The surface this binder covers on HopPmaJ(Pto), a bacterial type III effector, combines a leucine-rich stretch of helix with neighbouring strands and loops that carry polar and charged groups. The binder is a 71-residue miniprotein of three helices.

Target sequence: MHQEPFLQALRQAPEGQTFQATQAFIDTAFHYRPTRFSNGPLVNEAGKNEGSCKIFAMALLLGLSESECLQCFGDYYRIDVLDNPQAKDHANIRQFIKTGYAGLQFDEPALRLRNSPESR

Starting binder: SSASDAFLEFVLSLLAELPPGNKKAKAARALYEKIKSRDDKKPTKEEYEELWDLIWFALKELRKEEARARR

Computed backbone of the complex, before any changes:
């Protein structure tokens, strides 16, 4: 598991974290399973809002603070959401600011280790 | 194998975060020990899914509680 360089970079320079770098880390470290998840009142059917699904799932596994989780959205959070508080885009980011982990539910794990060691 | 070792190491790190009294954490620890005791240290598909589900939902509750404590 190659989480330590990712976590170190995020924690040393959170406002430098990009959505692209975060997605690349997740796709390298985990196998993604499209999963229905709710975020407060927002219901995301399996296969919808996959960027949010992946980031919220990774944040649960790695123990990110809610602030660190938001920074993983990069400019979608820091610019589109923070600079435009009355806009309605990025609904899952805006909702996570309100309810955080407490409002987050997954029907099943969205991320699993990429090298599954199943026996035959 | 190195895949099995990496899996068990990651699972162990997650289990160390979980409260010892959590029912899902207790079940996950028991299953972890069963798998670790095997010669090849490999879960069946069913054991892998069960172990991961137990840990996932226990972690979700822990993160919720940790965030509540900070608010």
């Amino acid at each position: 598991m190659h989480q330590e360089p990712f976590l170190q970079a995020l924690r040393q320079a959170p406002e430098g974290q990009t959505f692209q770098a975060t997605q690349a880390f997740i796709d390298t470290a985990f196998h993604y399973r499209p999963t229905r998840f709710s975020n407060g009142p927002l219901v995301n059917e399996a296969g919808k809002n996959e960027g949010s699904c992946k980031i919220f799932a990774m944040a649960l596994l790695l123990g990110l603070s809610e602030s660190e989780c938001l920074q993983c959205f990069g400019d979608y959070y820091r610019i589109d959401v923070l600079d435009n508080p009355q806009a309605k885009d990025h609904a899952n980011i805006r909702q996570f600011i309100k309810t955080g982990y407490a409002g987050l539910q997954f029907d099943e794990p969205a991320l699993r280790l990429r090298n599954s060691p199943e026996s035959r | 194998s190195s895949a099995s070792d990496a899996f068990l190491e990651f699972v162990l790190s997650l289990l160390a975060e979980l409260p010892p009294g959590n029912k899902k954490a207790k079940a996950a620890r028991a299953l972890y020990e069963k798998i670790k005791s095997r010669d090849d240290k490999k879960p069946t598909k069913e054991e892998y899914e069960e172990l991961w589900d137990l840990i996932w939902f226990a972690l979700k509750e822990l993160r919720k509680e940790e965030a509540r404590a900070r608010r």

Every structure and outcome here is a computed prediction, and none is measured. Each variant places mutations in the working design, the best binder up to that point.

Problem: Is the Y48E and K64R variant worse at binding than the starting design?

Solution: No, it is predicted to be better, and both mutations carry forward. On the binder's third helix, E48 gives up tyrosine's packing against target P117 and E118. R64 keeps lysine's contact with target A102, reaches Q105, and hydrogen bonds to the backbone of A102 and L104. Arginine's branched tip suits backbone carbonyls, but either mutation could supply the gain.

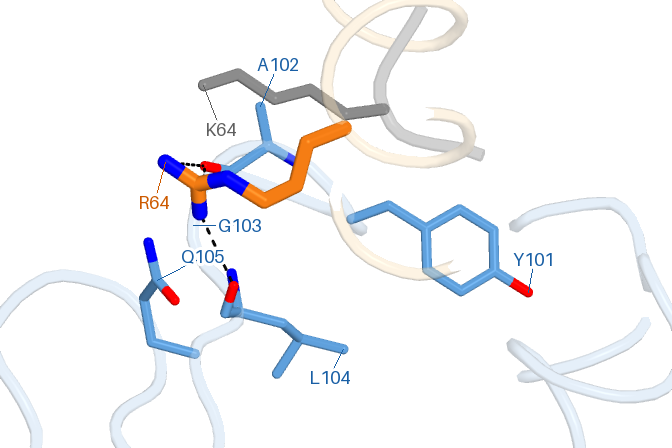
K64R beside target Y101 to Q105, with the old side chain gray, the new one orange and target residues blue. Dashes in these pictures mark polar contacts in a single prediction; some don't hold up in repeat predictions, and the text doesn't count them.

Problem: Do F7Y and R64M reduce how well the binder holds on?

Solution: Yes, the predicted hold is reduced. Y7, on the first helix, packs against target L113 and S116, where phenylalanine only grazes L113. M64 still touches target A102 but cannot make arginine's hydrogen bonds, and binder F57 loses its packing on target E108 and P109. Which mutation is responsible remains open.

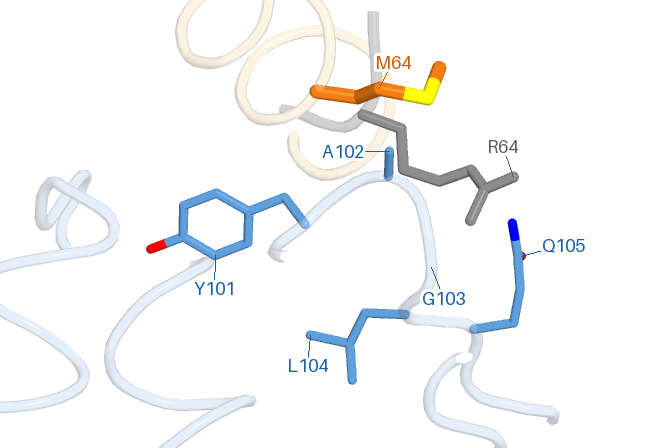
R64M beside target A102, L104 and Q105.

Problem: Suppose F10H and K60R are introduced. What happens to binding?

Solution: Little change is predicted, so the working design stays. H10, on the first helix, covers target M1 and L113 as phenylalanine does. R60, on the third, keeps lysine's hydrogen bond to target Q105 and adds contact with L60. Each replacement seems to do much the same job as the original.

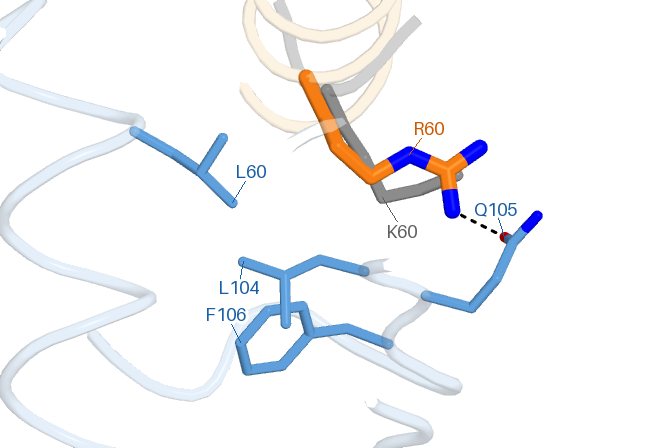
K60R beside target L60 and Q105.

Problem: E49D would impair recognition of the target. True?

Solution: Not true; modelled recognition stays steady, and E49 remains. This third-helix glutamate only brushes target R112, while aspartate forms a salt bridge with it. Such bridges often earn little, because water competes for both charges.

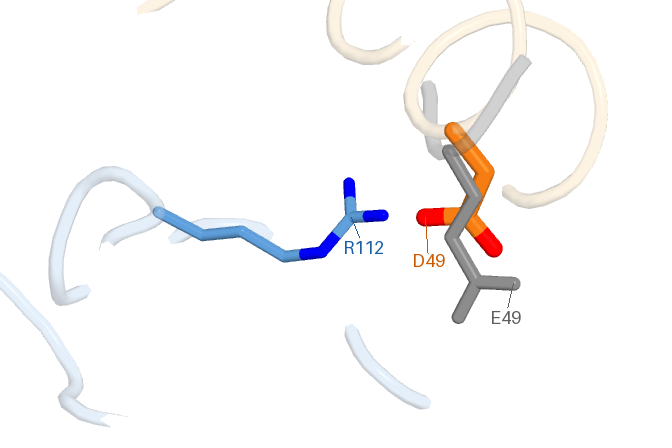
E49D beside target R112.

Problem: Does the F57D and R68Q variant bind worse than the working design?

Solution: Yes, it is predicted to be far worse. On the third helix, F57 lies against the target loop of D107, E108 and P109, whereas D57 finds no lasting contact. Binder W52 and D53 also lose target P109. Binder position 68 skims target A102 either way. Replacing a ring with a negative charge beside an acidic loop is the likelier cause, though it is not tested alone.

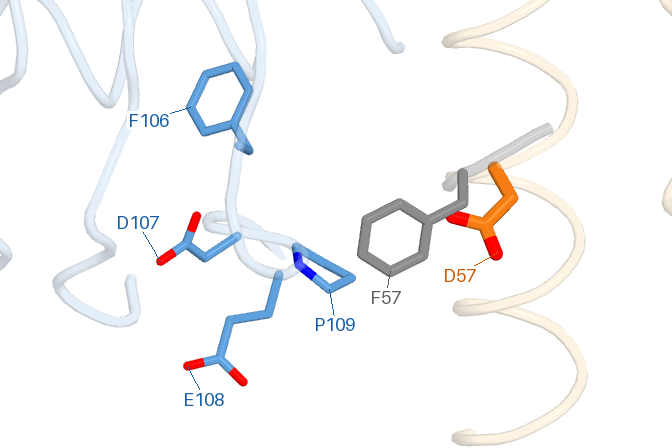
F57D beside target D107, E108 and P109.

Problem: Does A6E loosen the binder's hold?

Solution: No, the computed hold is about the same, and A6 stays. This first-helix alanine has no stable target partner, and glutamate only just reaches target M1, suggesting a peripheral position.

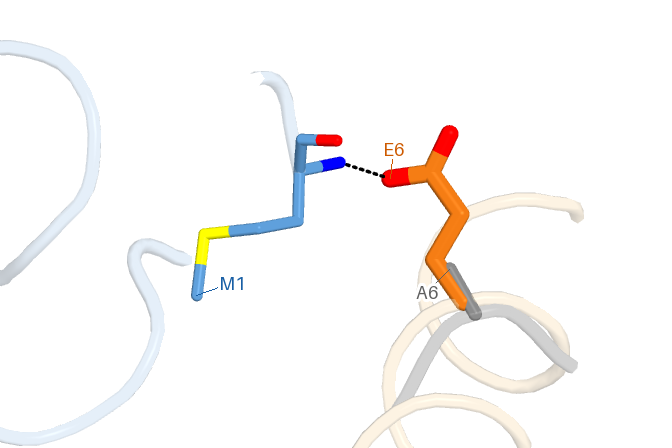
A6E beside target M1.

Problem: Suppose R63G is introduced. How does binding respond?

Solution: It is predicted to weaken greatly. R63, on the third helix, packs against target L60 and Y101 and hydrogen bonds to the L60 backbone. The variant cannot be placed reliably on the target, so there are no new contacts to interpret. Glycine both removes the side chain and favors a flexible backbone, so it may unsettle the helix.

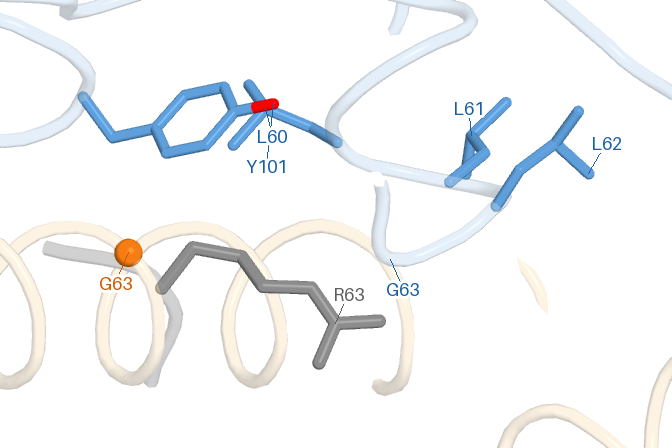
R63G beside target L60 and Y101.

Problem: W56F would impair recognition. True or false?

Solution: False; predicted recognition improves, and F56 joins the working design. Midway along the third helix, tryptophan sits against target A57, L60, L61, F106 and P109. Phenylalanine keeps all but L60, while binder F57 gains target F106 and binder E49 pairs with target R33 and R112. The smaller ring may fit this hydrophobic patch more comfortably.

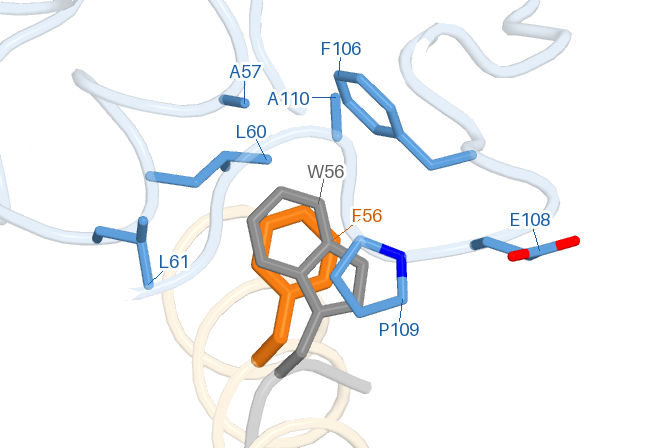
W56F among target A57, L60, L61, F106 and P109.

Problem: Is the W52N variant a poorer binder than the working design?

Solution: Yes, its predicted binding is worse. One turn from binder F56, W52 spans target L61, P109, R112 and L113 and hydrogen bonds to the L111 backbone. Asparagine bonds to the target's L113 backbone instead but loses L61 and P109. A substitute hydrogen bond apparently cannot replace the broad ring.

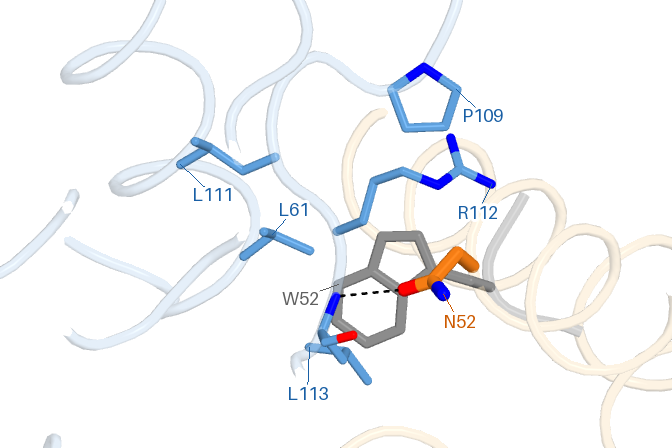
W52N among target L61, P109, L111, R112 and L113.

Problem: Does E48Q reduce the binder's grip?

Solution: No, the modelled grip is essentially unaffected, so E48 stays. In the working design it touches target P117, while glutamine makes no persistent contact. Neither that touch nor the charge appears important.

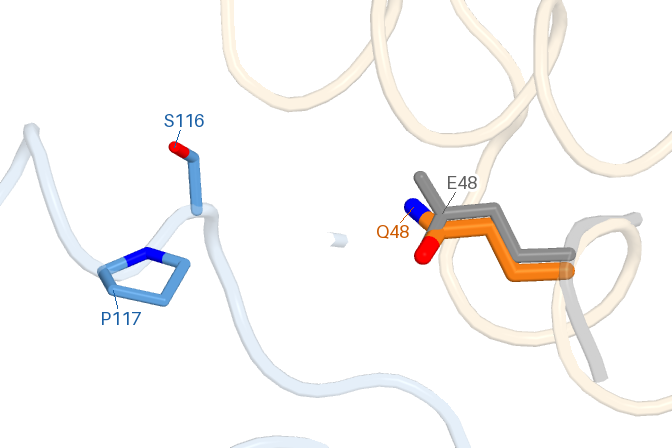
E48Q beside target S116 and P117.

Problem: What happens to binding if K60Q is introduced?

Solution: It is expected to improve, and Q60 carries forward. Lysine at this stage rests against target L60. Glutamine instead lies along target Q105 and hydrogen bonds to the backbone of F106. A neutral amide, able to donate and accept hydrogen bonds, plausibly suits this strand. Binder W52 also gains contact with target F30, and binder F56 with target L60.

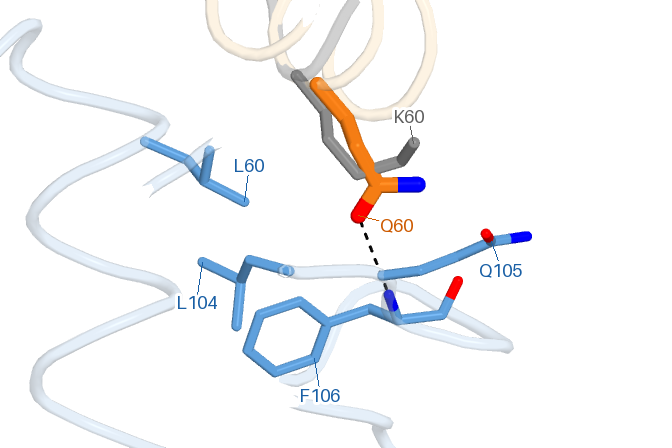
K60Q beside target L60, Q105 and F106.

Problem: F56E would impair recognition of the target. True?

Solution: True; predicted recognition is severely impaired, and no dependable bound arrangement emerges. F56 covers the nonpolar patch around target L61, F106 and P109. Glutamate probably sacrifices that packing and brings a charge that is costly to bury.

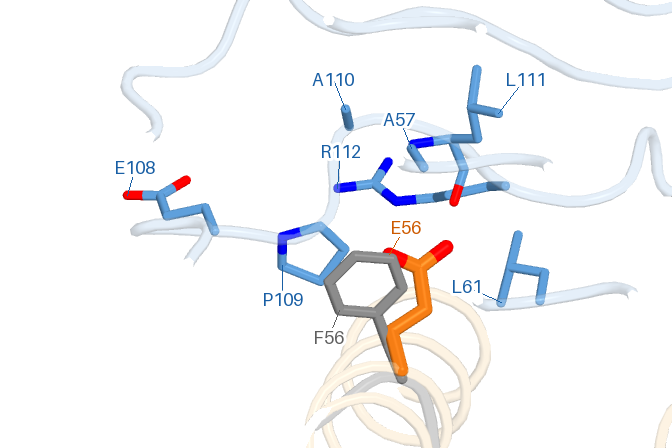
F56E among target A57, L61 and P109.

Problem: Is the F57Y and Q60F variant worse at binding?

Solution: Yes, far worse in the prediction. Y57 keeps target P109 and hydrogen bonds to the D107 backbone, but packs against less of that loop. F60 touches target L60, L104, Q105 and F106, yet forfeits glutamine's backbone hydrogen bond. Binder W52 loses target P109, and binder F56 loses target L60. The added bulk may shift the helix, though neither mutation can be blamed alone.

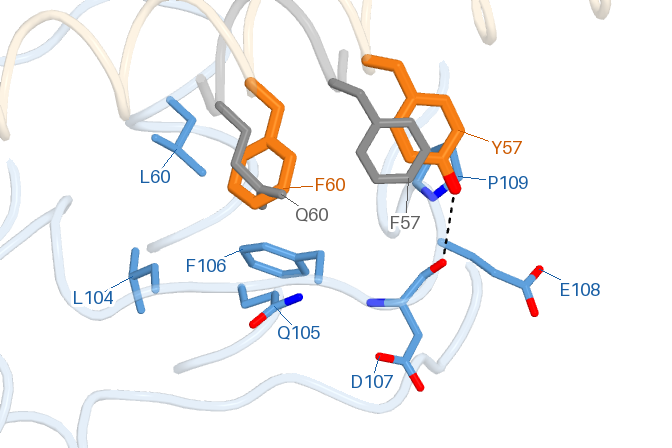
Q60F and F57Y beside target L60 and L104 to P109.

Problem: Do R63A and R64M weaken the hold on the target?

Solution: No, the predicted hold is comparable, and the working design stays. Both arginines' hydrogen bonds to the target backbone disappear, but A63 still touches target Y101 and M64 touches target A102. Binder R68 gains a bond to that alanine's backbone, perhaps compensating. Since alanine favors helices, this suggests that glycine's cost at position 63 comes from flexibility or from losing all side-chain packing.

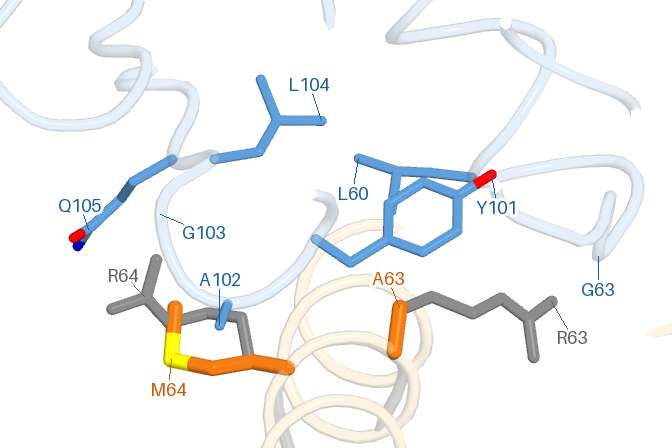
R63A and R64M beside target L60, Y101, A102 and L104.

Problem: Suppose the binder receives R64E. What becomes of binding?

Solution: Hardly any change is predicted, and R64 stays. Glutamate trades arginine's bonds to the backbone of target A102 and L104 for a hydrogen bond to Q105. Positive charge appears dispensable here.

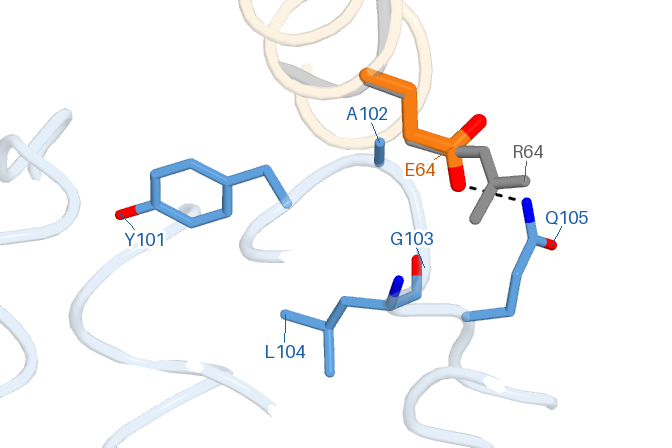
R64E beside target A102, L104 and Q105.

Problem: With F56 and Q60 now in the binder, E49D would impair recognition. True?

Solution: Not true; computed recognition again holds steady, and E49 is retained. Aspartate once more turns a glancing contact with target R112 into a salt bridge, without evident benefit.

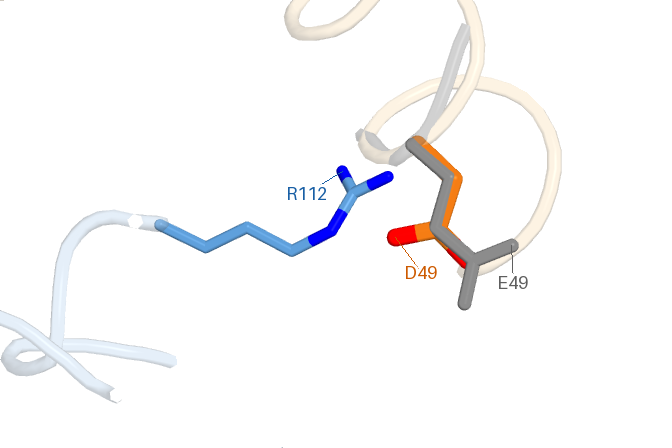
E49D next to target R112.

Problem: Is the A27K variant worse at binding than the working design?

Solution: No, they are predicted to be comparable, so A27 stays. Neither side chain makes lasting contact with the target from this position on the second helix.

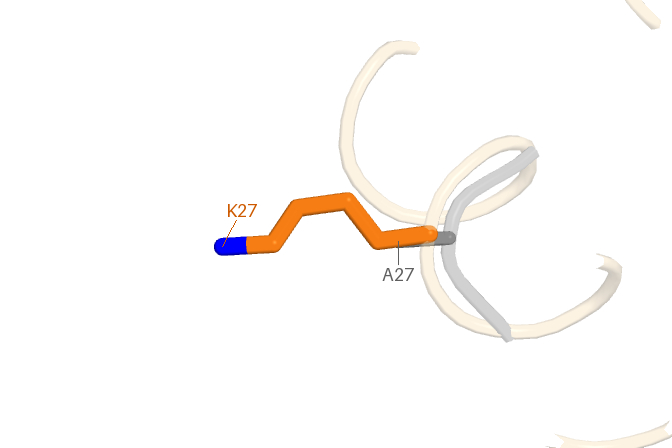
A27K, with no target residue near enough to draw.

The best design carries Y48E, W56F, K60Q and K64R. It is predicted to bind far better than the start, with a confidently modelled interface.

Final binder: SSASDAFLEFVLSLLAELPPGNKKAKAARALYEKIKSRDDKKPTKEEEEELWDLIFFALQELRREEARARR

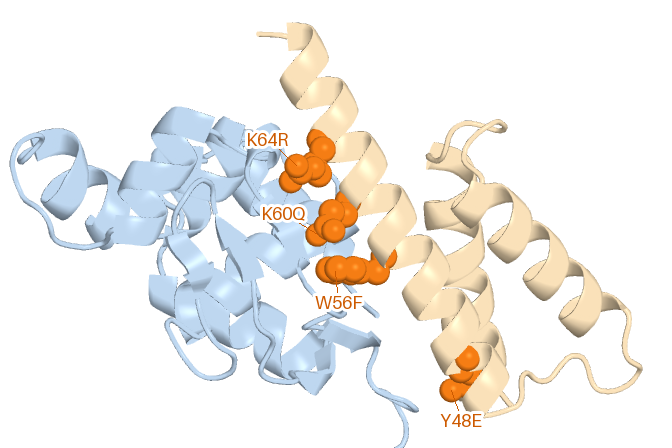
The final complex, with the target pale blue, the binder pale orange and side chains that differ from the start as orange spheres.

Against this target, the predictions favor a binder helix with an aromatic centre: W52 spreading from target L61 to L113, F56 in preference to tryptophan on the patch around target L61 and F106, and F57 against the target loop ending at P109. Beside these rings they favor an amide at binder position 60, bonding to the target's F106 backbone. Binder position 63 appears to need a helix-friendly residue, while 64 accepts either charge, and the changes tried at 6, 27 and 49 matter little.

The predictions argue against a charge at binder position 56, a small polar residue at 52 and glycine at 63. With less certainty, because the evidence comes from paired mutations, they also discourage an acid at 57 and enlarging 57 and 60 together.